# Substitutions in a minibinder against a bacterial hydrogenase maturation protease

The target is a bacterial hydrogenase maturation protease: MNTIVIGIGNPVLKDDSVGIKVARQFEGRVDTEIVMATDFKVLDKILGYERALIVDGVRLGNEPGTLLELDADDLFFSATFSGTHNLSLPTTLKIGYDLFGGEMPREIRIIAIEVADTTTFDRECTPAVAAAIPQAVEKVKRFLAGQSNSIEQRHPAGRGERP

The starting minibinder is: SEMAYKRRLIRNAKRFLEKEFGANRPLYDELAAALDAYLGSATPEELAAAMAAVLEKHGLADDEEAVLIVTFLTRILIYFIDIRGQ

Folding the sequences together gives this model.
């Protein structure tokens, strides 16, 4: 038990269900949890895991359906998230690292999906956001495939990507 | 022990608050004092009220980022100390 997939959102508020829809495709394959809104219970679900992947809808000003793939360092040092309405997840994780240290996952990946409508009662996403789901699922699959790497070699392929 | 765990979390929370607010020593000192009271005898409700009162006293009640940070820290501490009982 070393990897968990978290879907964040609300299943009945249209695009706010997008993280849930992505994460649910992995139920039965890895530990998978749904967390409503970006609250402190994300910490309860990820403490003790080696790797965590979080899928969440965001409002960063990109076109709806745009995907961003971020790690914890991107969240903590990125000017892009400073002063945005979507500060809850970065704040929660920042506090988590300071409070819990080594109990936090060694690696956290965030797949962020730009949303359009999160206020209409509807179980279905807008077309643009729904169209992003297959690509988001592929990004989750790639993250999970990397979990076979040893702890001492993060991405043993060593593709030279540096943050 | 439960008290050792509580002391560790409060110590770590004070370090976090110093990083976030330490440039404003009066603000940090009062937030830290609220955490010390919670380590002692203050209830979860008293901690939450004290943290909010400190922000208001320092003109930060409308500062969305400060409110978010302090509120989330407070809720996390209460959950892991008094609700979950680690």
């Amino acid at each position: 038990m070393n990897t968990i997939v978290i879907g964040i959102g609300n299943p009945v508020l249209k695009d706010d269900s997008v993280g849930i829809k992505v994460a649910r495709q992995f139920e039965g394959r890895v530990d998978t949890e749904i967390v409503m809104a970006t609250d402190f219970k994300v910490l309860d679900k990820i403490l003790g895991y080696e790797r965590a992947l979080i899928v969440d809808g965001v409002r960063l000003g990109n076109e709806p359906g745009t995907l961003l793939e971020l790690d914890a360092d991107d969240l903590f040092f990125s000017a892009t998230f400073s002063g945005t309405h979507n500060l809850s997840l970065p704040t929660t994780l920042k506090i988590g690292y300071d409070l819990f240290g080594g109990e936090m996952p060694r690696e956290i990946r965030i797949i962020a999906i730009e949303v359009a409508d999160t206020t209409t009662f509807d179980r279905e996403c807008t077309p643009a956001v729904a169209a992003a789901i297959p690509q988001a699922v592929e990004k989750v699959k790639r993250f999970l495939a990397g979990q076979s790497n040893s702890i001492e070699q993060r991405h043993p392929a060593g593709r030279g990507e540096r943050p | 022990s439960e008290m050792a765990y509580k002391r560790r979390l409060i110590r770590n929370a004070k370090r976090f608050l110093e990083k976030e607010f330490g440039a404003n020593r009066p603000l940090y000192d009062e937030l830290a004092a609220a955490l010390d009271a919670y380590l002692g005898s203050a209830t979860p409700e008293e901690l939450a009220a004290a943290m909010a009162a400190v922000l208001e006293k320092h003109g930060l009640a409308d500062d969305e980022e400060a409110v978010l940070i302090v509120t989330f820290l407070t809720r996390i501490l209460i959950y892991f100390i008094d609700i979950r009982g680690q």

All structures and binding effects here are computed, and only experiments could confirm them.

## Step 1: F80->Y

What happens when F80, on the binder's fourth helix, gains a hydroxyl group?

Prediction: F80->Y is expected to hurt. F80 lies against the target's L43, D44, L47 and F100. Tyrosine keeps L47 and F100 and forms a hydrogen bond to the backbone of D44, but loses the packing against L43 and D44. The new bond apparently does not repay that loss in a largely nonpolar patch. The starting design remains the current lead.

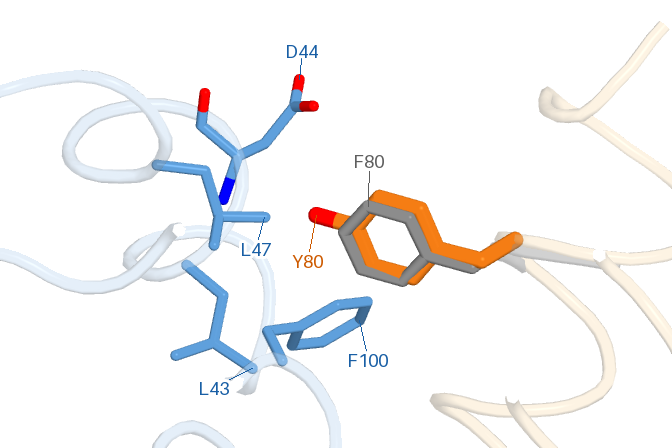
F80->Y beside target L43, D44, L47 and F100, with the old side chain in gray, the new one in orange and target residues in blue. Here and below, any dashes link polar atoms that lie close in one sampled model; the text goes by what most predictions agree on, which may be fewer bonds.

## Step 2: I76->V

One turn earlier on that helix, what does trimming a carbon from I76 do?

Prediction: With I76->V, the design is predicted to bind far more weakly. Isoleucine reaches a hydrophobic cluster of target residues, F40, L43, I95, L99 and F100. The valine variant cannot be placed reliably on the target, so there are no new contacts to explain the drop. I76 stays.

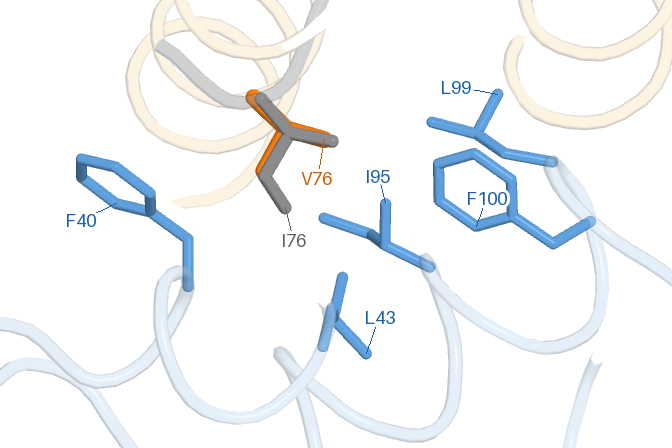
I76->V among target F40, L43, I95, L99 and F100.

## Step 3: L68->T

How does the binder fare with a small, polar threonine in place of L68 on helix 4?

Prediction: L68->T makes a far better predicted binder. Leucine rests against the target's L87 and T91, whereas threonine only grazes them. Reduced contact does not by itself explain the gain, though a shorter, more polar side chain may sit more comfortably beside T91. This variant becomes the current lead.

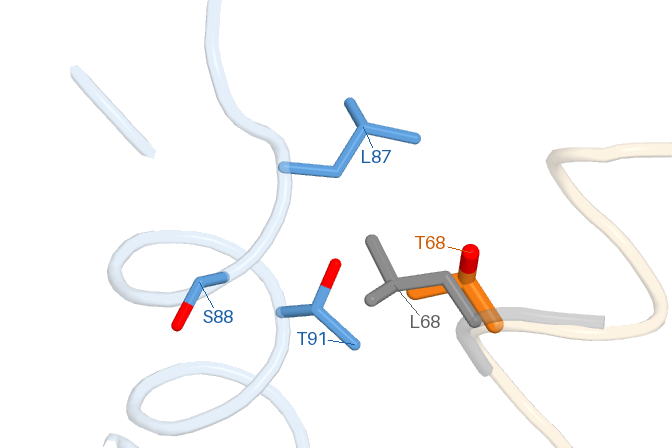
L68->T near target L87, S88 and T91.

## Step 4: I69->K

What if the binder's neighboring I69 becomes a positively charged lysine?

Prediction: I69->K is expected to help. Both side chains only brush the target's T91 and I95, but the binder's T68 now settles against T91. The benefit may therefore be indirect, perhaps through a small change in how the helix sits. K69 joins T68 in the current lead.

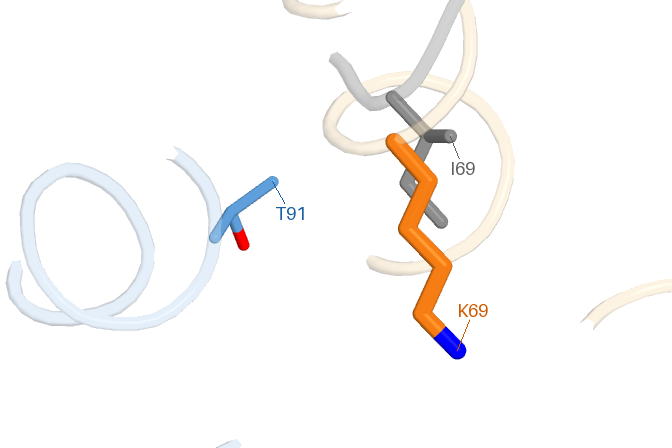
I69->K near target T91.

## Step 5: N12->R

Over on the binder's first helix, does it matter if N12 becomes a long, charged arginine?

Prediction: N12->R leaves predicted binding about the same. Either residue leans on the target's L99 and hydrogen-bonds to its backbone. The added charge finds no steady partner, and the current lead keeps N12.

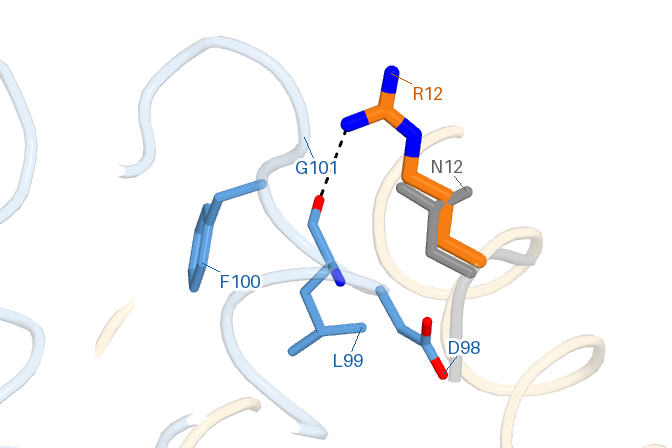
N12->R beside target D98, L99, F100 and G101.

## Step 6: E64->P

What comes of replacing E64, early in the binder's helix 4, with proline?

Prediction: E64->P is expected neither to help nor to hurt. Glutamate lies against the target's L87, while proline hardly reaches it. That contact seems to contribute little, and helices often tolerate proline near their beginning. The substitution is not carried forward.

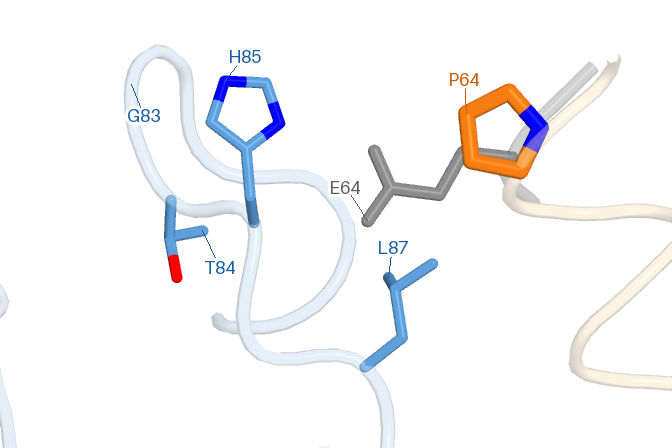
E64->P near target G83, T84, H85 and L87.

## Step 7: Y79->R

How does arginine compare with tyrosine at binder position 79, toward the other end of helix 4?

Prediction: The Y79->R variant is predicted to bind about as tightly as the current lead. Tyrosine packs against the target's F40 and hydrogen-bonds to its D44. Arginine also meets F40 and makes a salt bridge with D44, so it plausibly fills both roles. Y79 is retained.

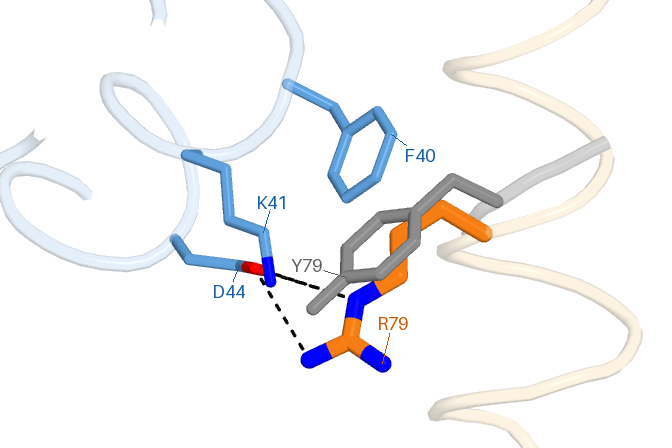
Y79->R beside target F40, K41 and D44.

## Step 8: Y79->M

And how does methionine compare at the same position?

Prediction: Y79->M gives a poorer predicted binder. Methionine preserves the contact with the target's F40 but cannot donate a hydrogen bond to D44. Since tyrosine and arginine both engage that aspartate and perform alike, the polar interaction is probably what is missing. The current lead is unchanged.

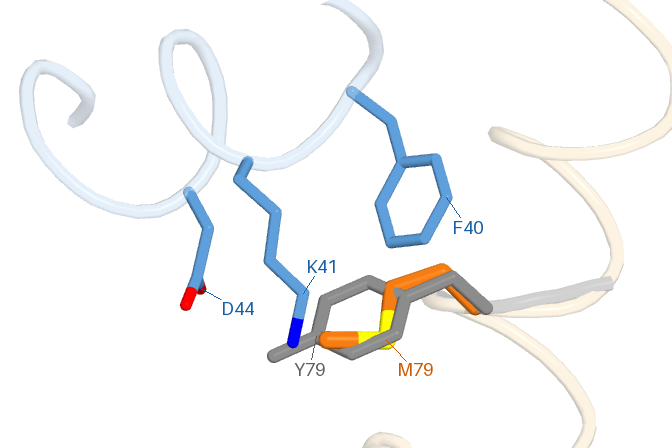
Y79->M beside target F40, K41 and D44.

## Step 9: F80->R

The binder's F80 also sits by the target's D44, so what does arginine do there?

Prediction: With F80->R, the design is predicted to bind more weakly. Arginine forms a salt bridge with the target's D44 and still touches F100, but gives up L43 and L47. The binder's Y79 also loses its hydrogen bond to D44. Together with F80->Y, this suggests that hydrophobic packing is worth more here than a polar link. F80 stays.

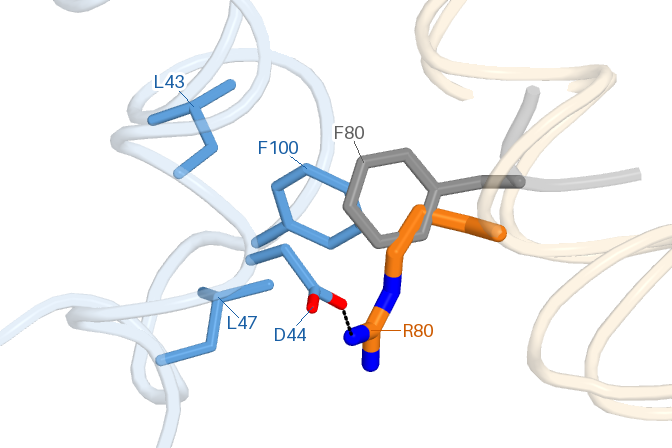
F80->R among target L43, D44, L47 and F100.

## Step 10: E65->T

What is the effect of exchanging E65, on the binder's helix 4, for a shorter, uncharged threonine?

Prediction: E65->T is expected to make little difference. Glutamate only skims the target's L87, and threonine has no lasting contact with the target, so there appears to be little to lose. The current lead keeps E65.

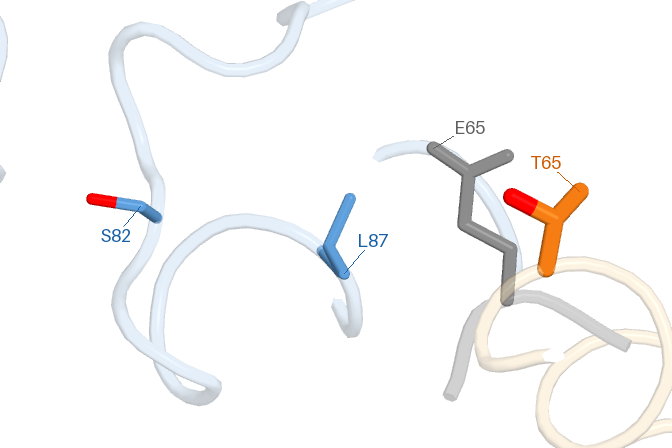
E65->T near target S82 and L87.

## Step 11: L77->Y

How does the binder respond to an aromatic tyrosine in place of L77 on helix 4?

Prediction: L77->Y is expected to hurt badly. In the current lead, leucine rests on the target's L99, while tyrosine makes no consistent contact with the target. Losing that hydrophobic contact may be only part of the cause, since the larger ring could also disturb the binder's own packing. L77 is kept.

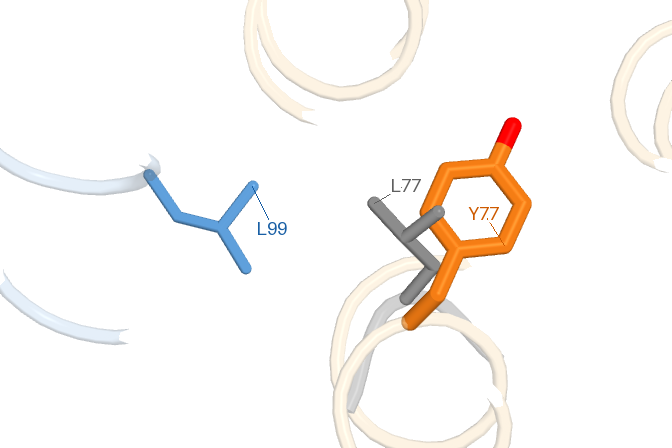
L77->Y near target L99.

## Step 12: I76->T

Back at binder position 76, what happens with threonine?

Prediction: The I76->T variant is predicted to bind more tightly. In the current lead, isoleucine contacts the target's F40, L43 and I95. Threonine keeps F40 and I95 and trades L43 for L99, while the binder's E65 comes to rest on the target's L87. This may reflect a slight reseating of the helix.

Valine is nearly the same size and fared far worse, so smallness alone is no explanation. It was also tried before T68 and K69 were present, so either the hydroxyl or the changed surroundings could account for the difference. T76 enters the current lead.

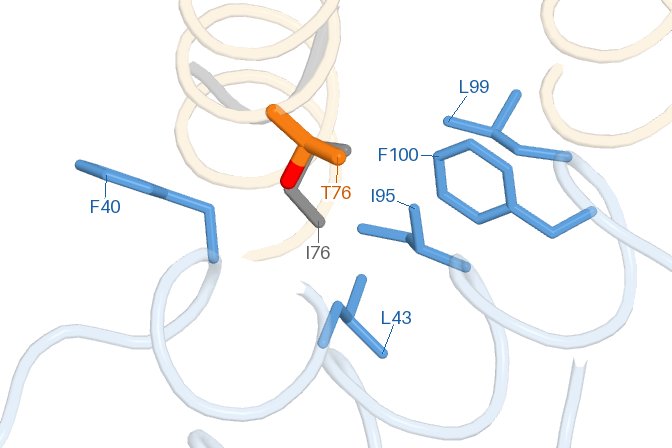
I76->T among target F40, L43, I95, L99 and F100.

## Step 13: K19->M

What if K19, on the binder's helix 1, loses its charge and becomes methionine?

Prediction: K19->M yields a comparable predicted binder. Lysine forms a salt bridge with the target's D98, whereas methionine finds no stable contact. The bridge seems to add little overall, as is common when water competes for charged groups. K19 remains.

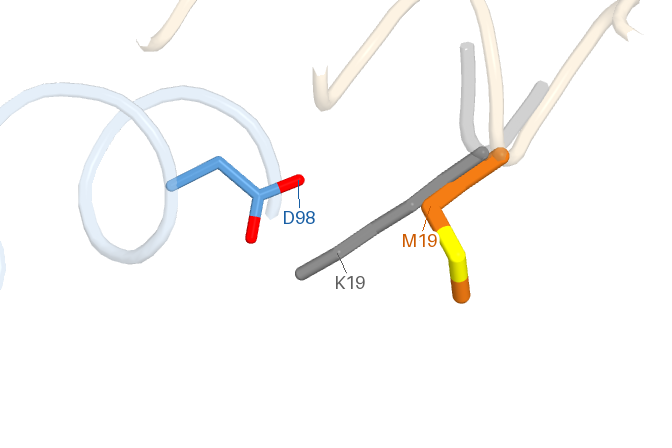
K19->M near target D98.

## Step 14: N12->M

How does a nonpolar methionine serve at binder position 12?

Prediction: N12->M is expected to be roughly neutral. Methionine still lies against the target's L99, but the hydrogen bond to its backbone disappears, as does the contact between L99 and the binder's L77. That bond therefore looks dispensable. The result also suggests that the cost of L77->Y involves more than losing touch with L99. The current lead keeps N12.

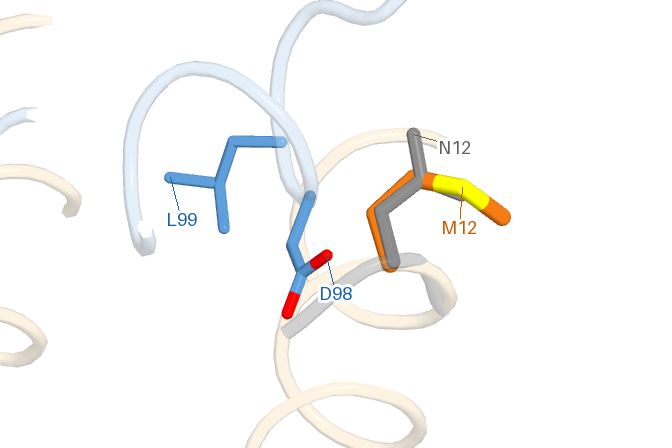
N12->M beside target D98 and L99.

## Step 15: F72->H

What follows when F72, in the middle of the binder's helix 4, becomes a polar histidine?

Prediction: With F72->H, predicted binding is about unchanged. Both rings pack against the target's D39, S88 and T91. Histidine adds hydrogen bonds to the target's S88 and T92, while the binder's E65 loses its packing against target L87. That loss, or the cost of stripping water from a polar ring, may offset the new bonds. F72 stays.

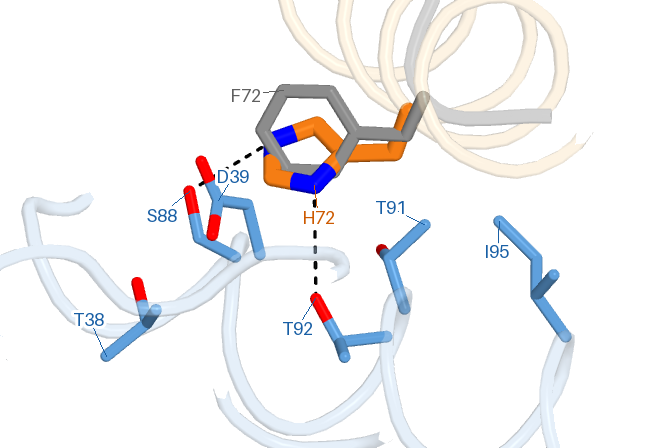
F72->H among target T38, D39, S88, T91, T92 and I95.

## The final design: L68->T + I69->K + I76->T

The best design overall carries L68->T + I69->K + I76->T and is predicted to bind far more tightly than the starting design, with a confidently modelled interface.

Its sequence is: SEMAYKRRLIRNAKRFLEKEFGANRPLYDELAAALDAYLGSATPEELAAAMAAVLEKHGLADDEEAVTKVTFLTRTLIYFIDIRGQ

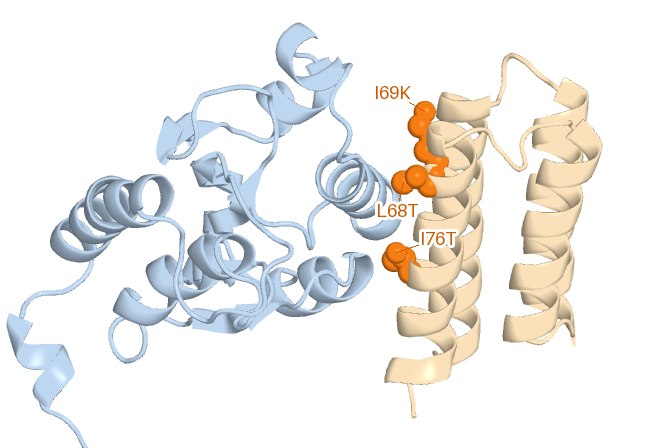
The whole final complex, with the target in pale blue, the binder in pale orange and the side chains from L68->T + I69->K + I76->T as orange spheres.

## What does this target want from a binder?

The predictions favor a binder whose helix 4 covers the target's hydrophobic F40, L43, L47, I95, L99 and F100, using L73, R75, T76, L77, Y79 and F80. From helix 1, L9, N12 and F16 add packing around the target's I95, L99 and F100. Among the residues compared, phenylalanine is preferred at binder position 80 and leucine at 77. Position 79 does best with tyrosine or arginine, which can both lie against the target's F40 and engage its D44.

Near the target's L87 and T91, the predictions favor threonine at binder position 68 and lysine at 69 over the original hydrophobic residues. With those present, threonine also outperforms isoleucine at 76. Position 72 accepts either ring tried, and positions 12, 19, 64 and 65 tolerate their substitutions.

The changes to avoid, by these predictions, are trading packing for a polar bond at 80, dropping the link to the target's D44 at 79, placing tyrosine at 77 and, at least in the starting design, placing valine at 76.